A glutamate sits on an exposed strand of the target, a lipoyl-binding domain-containing protein, with a cluster of methionines on one side and a valine and a glycine-containing loop on the other. The binder is an antibody Fv. Every structure and binding outcome here is computed, and none is measured.

Target sequence: MKKYRININGMAYEVEVEEMGEVQASSSNVQTNTANSSPAPKPSATSGSAEAISAPMPGTIVDIKVREGDAVKSGQVIMVLEAMKMENEIVAPKDGKIVAIKAAKGASVSSGEALLDIA

Starting Fv: VH: QVQLQQSGADLVRPGASVKLSCTASGFTYDDDRIHWVKQRPEQGLEWIGRIQPLKGKTKYAPKFQDKATLTADTSSNTAYLQLSSLTSEDTAVYYCGRTPYIGSWGQGTTLTVSS VL: DIVMTQSQKLMSTSVGDRVSITCKASQIVGYNLAWYQQKPGQSPKPLIYLAIVRHTGVPDRFTGSGSGTDFTLTINNVQSDDLADYFCLQETKSSGTFGAGTKLELK

Structure prediction before any mutation:
């Protein structure tokens, strides 16, 4: 029995979850002997434990201050986005762990474009 | 959650100096910044300046350049605002605030300058 | 120095209304604009940062808009709990400056 704290629309919930079996029902040994290993069981928790961070405005990623797996605190600068020739600090909205980084340094992004996930 | 605890109310005489404190739960990254803000009711909020505690880097509003000194002690996770040559115009509530964009605020310290 | 002008000092409204509070910068600040709510005897409460991004826990009836020099905080469906002072802040690498504030009160 595991407890999770999830954030839905800005409201935090604490839920207990019973695991309903493994996402890896099949043996991972069915892979061939090439470099293709079975995908790791996945996915980041979908029930709101991971929060996607999107670009609030169009711009260019000029710095990424975190890596996947890093722990971050609310208010910590995680990326810097240049818009209107000014740097804008993108901060973590909550304490958590960086699960995925979806934007690259030097890339142009649109408003609403996914930048990274925090779990 | 970020917590900022400010020092208690102070009553001082004109011409003195005072050092107000703001204790954070910790300074964990280089871009951590503590801001200081003055509030008198008729004059609203005034930005005094900011400090990056881990780098010791400061920035001041021009009005406060010769009035205020910002320091920090990383071993105690405390930022300080020193005000010099106090006058009645320095009577105010003083807040500290922390990123993002002063997204966390201390409870305020009331300073009264009175003869 | 960058001057932030909130031309509305006092606004009267009714519960359920939509209000728009404006803030104008004397120089381009891009998206580097925040909005705060303050009630008597309390610390300011953050509402909006980066001109348009709602702070965690802020109701979606609060909306920030604008960029560059002209900024607006819009409150839809005003509640009695929204009666407060509202301040904008610009913070660039050069400086920080508050607007003088806008008081929102009931008619």
């Amino acid at each position: 029995m595991k407890k999770y704290r999830i954030n839905i629309n800005g409201m935090a919930y604490e839920v207990e979850v019973e695991e309903m079996g493994e996402v890896q029902a099949s043996s991972s040994n069915v892979q061939t002997n090439t470099a293709n290993s079975s995908p790791a069981p996945k996915p980041s928790a979908t029930s709101g434990s991971a929060e996607a961070i999107s670009a609030p405005m169009p711009g260019t990623i000029v710095d990424i201050k975190v890596r996947e797996g890093d722990a971050v605190k609310s208010g910590q600068v995680i990326m810097v986005l240049e818009a209107m020739k000014m740097e804008n600090e993108i901060v973590a909205p909550k304490d958590g762990k960086i699960v995925a980084i979806k934007a690259a340094k030097g890339a142009s992004v649109s408003s609403g474009e996914a930048l990274l996930d925090i779990a | 959650q970020v917590q900022l605890q400010q020092s208690g109310a102070d009553l001082v005489r004109p011409g003195a100096s005072v050092k107000l404190s703001c204790t954070a739960s910790g300074f964990t990254y280089d871009d951590d910044r503590i801001h200081w803000v003055k509030q008198r009711p008729e004059q609203g909020l005034e930005w005094i300046g900011r400090i990056q505690p881990l780098k010791g880097k400061t920035k001041y509003a021009p009005k406060f350049q010769d009035k205020a000194t910002l320091t920090a002690d990383t071993s105690s996770n405390t930022a300080y605002l020193q005000l010099s040559s106090l006058t009645s115009e320095d009577t105010a509530v003083y807040y500290c605030g922390r990123t993002p964009y002063i997204g966390s605020w201390g409870q305020g310290t009331t300073l009264t300058v009175s003869s | 120095d960058i001057v932030m002008t909130q031309s509305q000092k006092l606004m009267s409204t009714s519960v359920g209304d939509r209000v728009s509070i404006t803030c104008k910068a004397s120089q381009i600040v891009g998206y580097n604009l925040a909005w705060y709510q303050q009630k008597p005897g309390q610390s300011p409460k953050p509402l909006i940062y980066l001109a348009i991004v709602r702070h965690t826990g802020v109701p979606d009836r609060f909306t920030g808009s604008g960029s560059g020099t002209d900024f607006t905080l819009t409150i839809n469906n005003v509640q009695s709990d929204d009666l407060a002072d509202y301040f904008c802040l610009q913070e660039t690498k050069s400086s920080g400056t508050f607007g003088a504030g806008t008081k929102l009160e009931l008619k």

Numbering is sequential along each chain. Initially, heavy-chain R33 forms a salt bridge with that glutamate, target E89, while light-chain Y31 lies against target M57, A83, M84 and N88.

## Design 1

If you make heavy-chain Y29->F / light-chain V53->R, predicted binding drops sharply. Phenylalanine lacks the hydroxyl of Y29, a residue that hydrogen-bonds to the target G75 backbone, and arginine puts charge where valine meets target P56. Either could hurt, but no reliable pose emerges. The starting design stays.

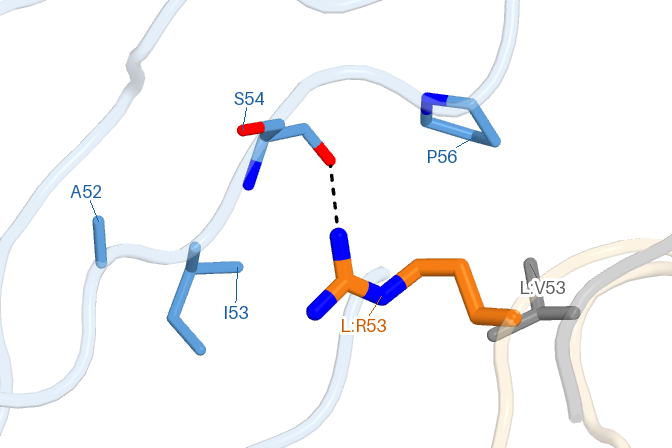
Light-chain V53->R near target S54 and P56, with the old side chain gray, the new one orange and target residues blue. Throughout, dashed lines are the polar contacts of just the one model drawn; the description keeps to bonds found in a majority of the models.

## Design 2

Versus the best design so far, heavy-chain T99->I / light-chain Y31->W is predicted to bind worse. Isoleucine loses threonine's faint contact with target G75. Tryptophan still covers target M57, A83 and M84, but trades packing against N88 for a backbone hydrogen bond. Neither change is kept.

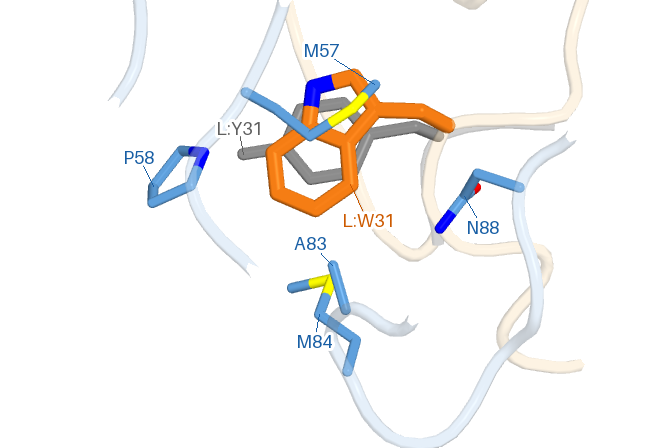
Light-chain Y31->W among target M57, A83, M84 and N88.

## Design 3

With light-chain V29->W / T92->W in place, modelled binding falls steeply, and both are dropped. The original residues only graze target M86. Two indole rings may need more room than is available, though the pose is too uncertain to tell.

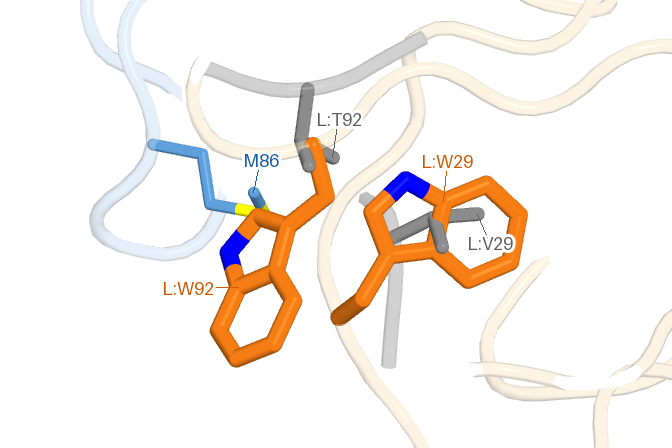
Light-chain V29->W / T92->W beside target M86, overlaid on the earlier pose.

## Design 4

If light-chain I28->F / Y31->G is applied, binding is expected to go far down. I28 merely brushes target M86, whereas glycine removes the ring covering target M57 and M84. That loss is a plausible cause, although no dependable pose confirms it. The pair is discarded.

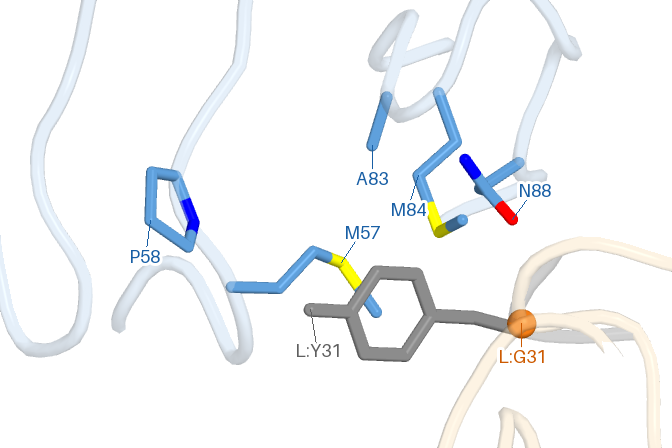
Light-chain Y31->G near target M57, A83, M84 and N88, overlaid on the earlier pose.

## Design 5

If we introduce heavy-chain T99->Q / light-chain V53->S, we see looser predicted binding. Glutamine lengthens a side chain close to target G75, and serine offers target P56 less nonpolar surface than valine. The new contacts are uncertain, and the starting design stands.

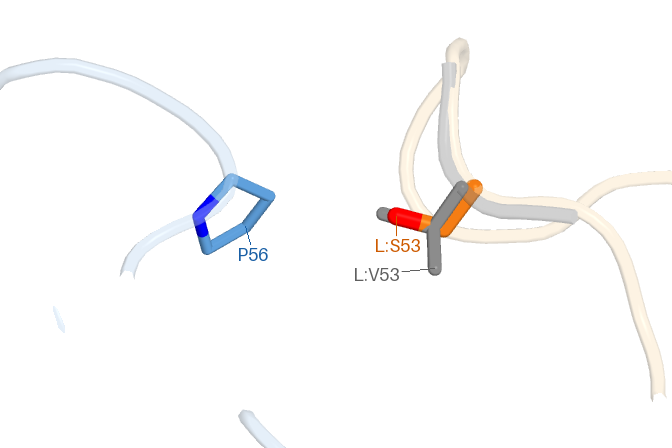
Light-chain V53->S beside target P56.

## Design 6

If you make light-chain I52->L / E91->R, predicted binding goes up, giving a new best design so far. Direct contacts do not explain it: leucine touches target P56 less, and neither residue at position 91 steadily meets the target. Elsewhere, heavy-chain P100 and Y101 gain packing against target E89. Replacing an acid with a base may make that glutamate easier to accommodate.

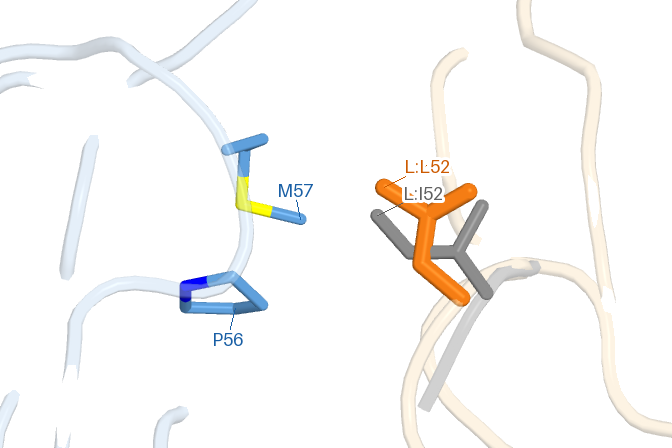
Light-chain I52->L beside target P56 and M57.

## Design 7

Versus the best design so far, heavy-chain T99->I / light-chain L52->F binds far worse in the model. Phenylalanine reaches target P56 and M57, but isoleucine leaves G75. The pose shifts and the light chain gains contacts, while heavy-chain P100 loses target E89 and V91, and heavy-chain Y101 loses its hydrogen bond to the E89 backbone. The exchange appears costly, and design 6 stays.

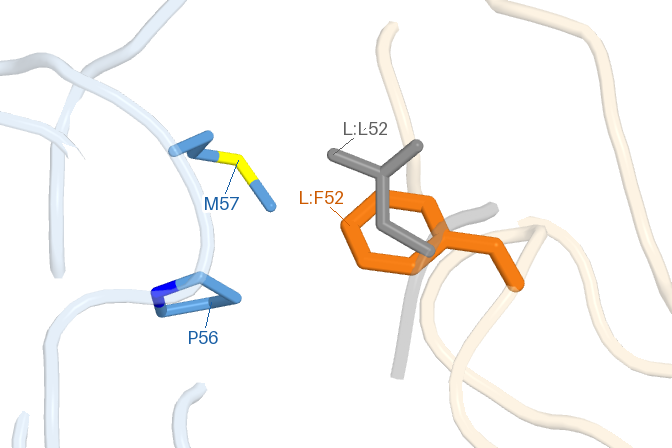
Light-chain L52->F beside target P56 and M57.

## Design 8

With heavy-chain P100->F / G103->F in place, computed binding rises, and both carry forward. F100 keeps proline's contacts with target V77 and E89 but gives up V91. F103 covers target S74, G75 and V91, where glycine makes no lasting contact. In the shifted pose, light-chain Y31 gains packing and a backbone hydrogen bond with target N88. These gains apparently outweigh the lost salt bridges from heavy-chain D31 and R33 to target K65 and E89, respectively.

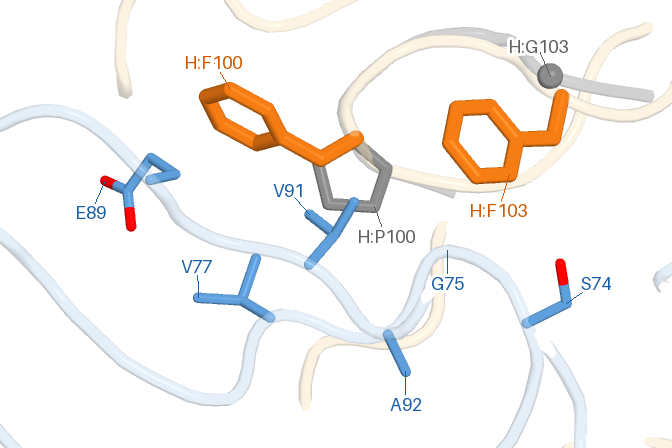
Heavy-chain P100->F / G103->F near target S74, G75, V77, E89 and V91, with the old binder overlaid on the new pose.

## Design 9

If heavy-chain T99->Q / light-chain K93->H is applied, binding is predicted to go down. In a different pose, glutamine retains contact with target G75 and adds a hydrogen bond to the S74 backbone. Histidine, usually neutral, loses lysine's salt bridge with target E87, which may cost more. Design 8 stays.

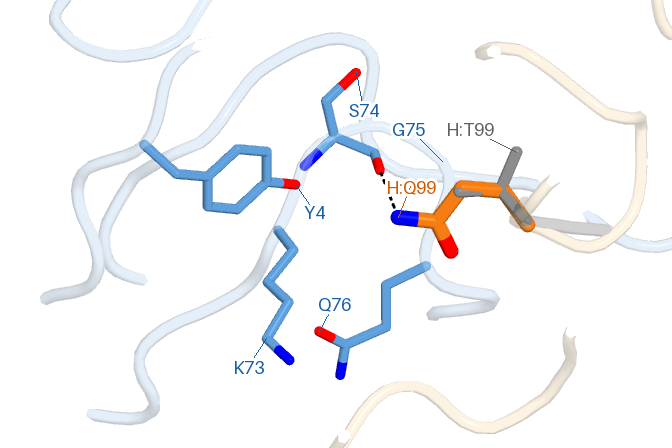
Heavy-chain T99->Q near target S74 and G75, with the old binder overlaid on the new pose.

## Design 10

If we introduce light-chain Y49->D / L52->F, we see much looser modelled binding, and neither is kept. Y49 rests on target V91, and L52 on target P56 and M57. Charge beside the valine and extra bulk beside the proline could both be unfavorable, but the variant cannot be placed reliably.

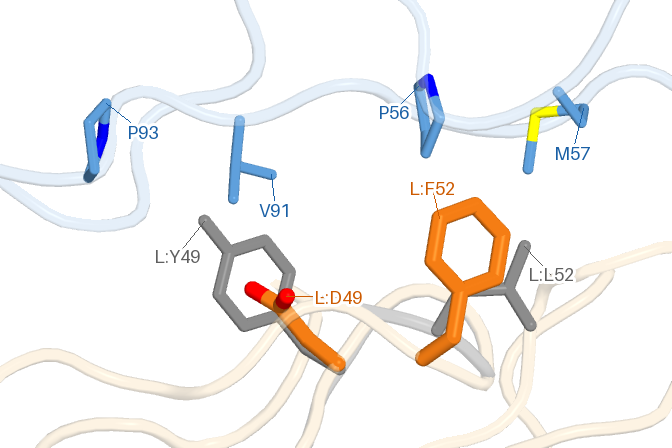
Light-chain Y49->D / L52->F near target P56, M57, V91 and P93, overlaid on the earlier pose.

## Design 11

If you make heavy-chain F103->T / light-chain G30->P, predicted binding goes down sharply. Where glycine skims target M86 and N88, proline presses on M84 and M86, and the shifted pose lets light-chain N32 hydrogen-bond to target E89. Threonine, however, loses the ring's hold on target S74, G75 and V91, probably the greater effect. Both are dropped.

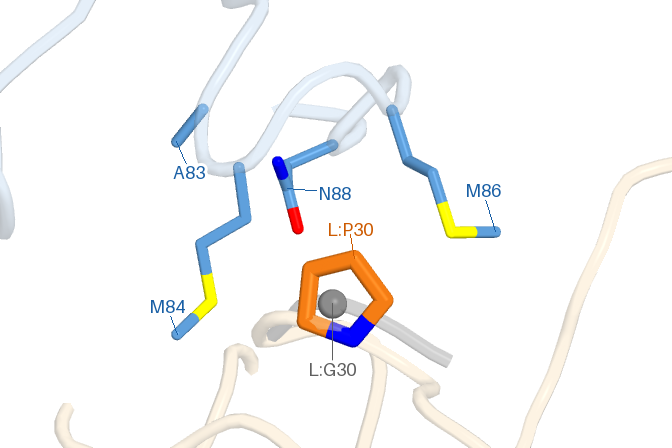
Light-chain G30->P near target M84, M86 and N88.

## Design 12

Versus the best design so far, light-chain Y31->H / L52->S is computed to bind worse. Histidine keeps target M57 and the backbone hydrogen bond to N88, but no longer packs against A83, M84 or N88. Serine releases target P56 and M57, and neighboring contacts lapse as the pose shifts. Smaller, more polar residues seem to cover this patch poorly, and design 8 stands.

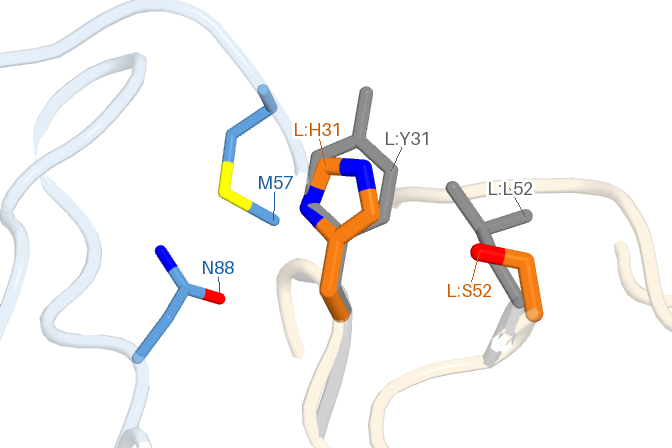
Light-chain Y31->H / L52->S near target M57 and N88, with the old binder overlaid on the new pose.

## Design 13

With heavy-chain Y101->Q / F103->D in place, predicted binding falls steeply. Glutamine loses tyrosine's packing on target E89 and V91 and its bond to the E89 backbone. Aspartate only grazes target G75, leaving S74 and V91. The pose moves and heavy-chain R33 regains its salt bridge, apparently too little compensation. Neither change is kept.

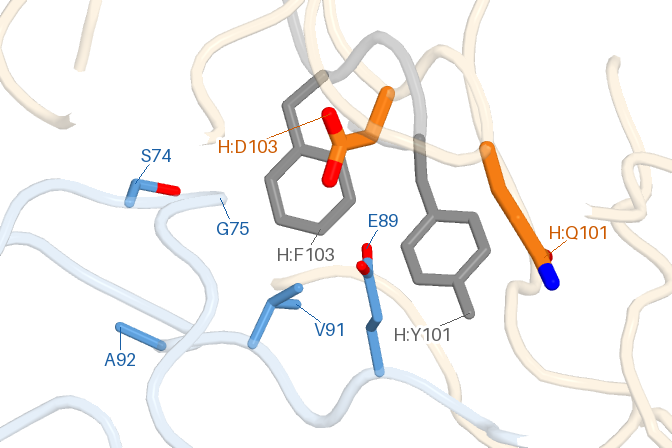
Heavy-chain Y101->Q / F103->D near target S74, G75, E89 and V91.

## Design 14

If heavy-chain Y101->I / F103->L is applied, binding is expected to drop greatly. As the pose shifts, the rings' contacts dwindle to isoleucine brushing target V91 and leucine brushing G75, and light-chain L50 leaves target P56 and M57. Hydrophobicity alone seems insufficient without a ring's reach and broad face. Design 8 stays.

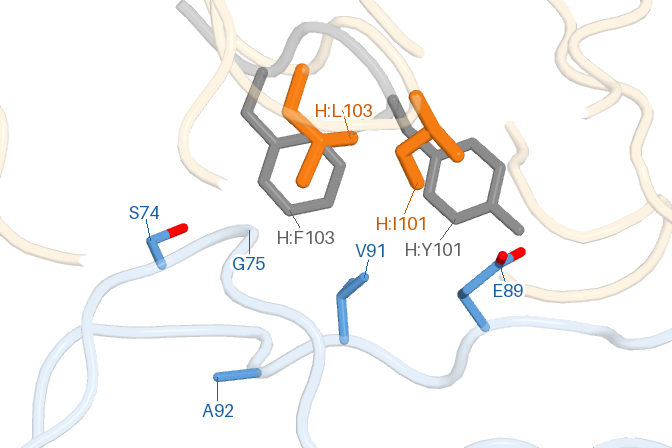
Heavy-chain Y101->I / F103->L near target S74, G75, E89 and V91.

## Design 15

If we introduce heavy-chain T99->G / F100->A, we see tighter predicted binding, and both are kept. Glycine retains little of threonine's contact with target G75. Alanine gives up packing on target V77 and E89, but its backbone hydrogen-bonds to that of G75. In the shifted pose, heavy-chain R33 and light-chain R91 both form salt bridges with target E89, although heavy-chain Y101 loses its hydrogen bond and acidic heavy-chain D31 comes near. Removing bulk plausibly lets the arginines reach the glutamate.

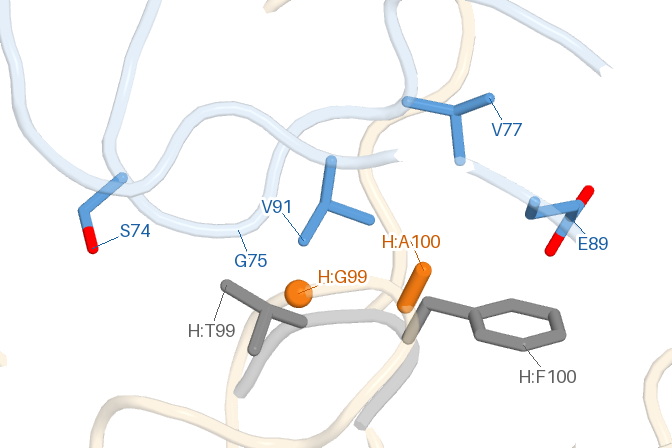
Heavy-chain T99->G / F100->A near target G75, V77, E89 and V91.

## What the target asks of a binder

Design 15 is the best overall, with a confidently modelled interface and far better predicted binding than the start. It carries heavy-chain T99->G / P100->A / G103->F and light-chain I52->L / E91->R.

Final Fv: VH: QVQLQQSGADLVRPGASVKLSCTASGFTYDDDRIHWVKQRPEQGLEWIGRIQPLKGKTKYAPKFQDKATLTADTSSNTAYLQLSSLTSEDTAVYYCGRGAYIFSWGQGTTLTVSS VL: DIVMTQSQKLMSTSVGDRVSITCKASQIVGYNLAWYQQKPGQSPKPLIYLALVRHTGVPDRFTGSGSGTDFTLTINNVQSDDLADYFCLQRTKSSGTFGAGTKLELK

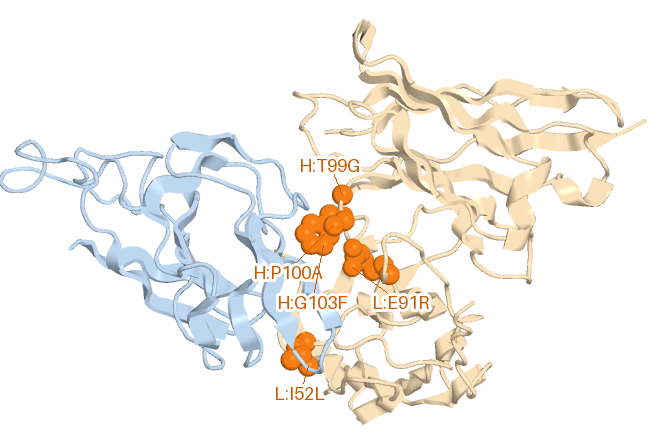
The final complex, with the target pale blue, the binder pale orange and side chains that differ from the start as orange spheres.

Because the changes come in pairs, individual roles are inferred. The predictions favor aromatic rings at heavy-chain 101 and 103 and light-chain 49 around target V91, and tyrosine at light-chain 31 over target M57 and M84. Nonpolar light-chain L50 and V53 extend that cover across target M57 and P56. For target E89, they favor arginines at heavy-chain 33 and light-chain 91, together with small residues at heavy-chain 99 and 100 beside target G75.

They disfavor designs that remove those rings, put isoleucine or glutamine at heavy-chain 99, or add aromatic bulk at light-chain 29, 52 or 92. Polar replacements facing target P56 and loss of lysine at light-chain 93 also accompany weaker predicted binding.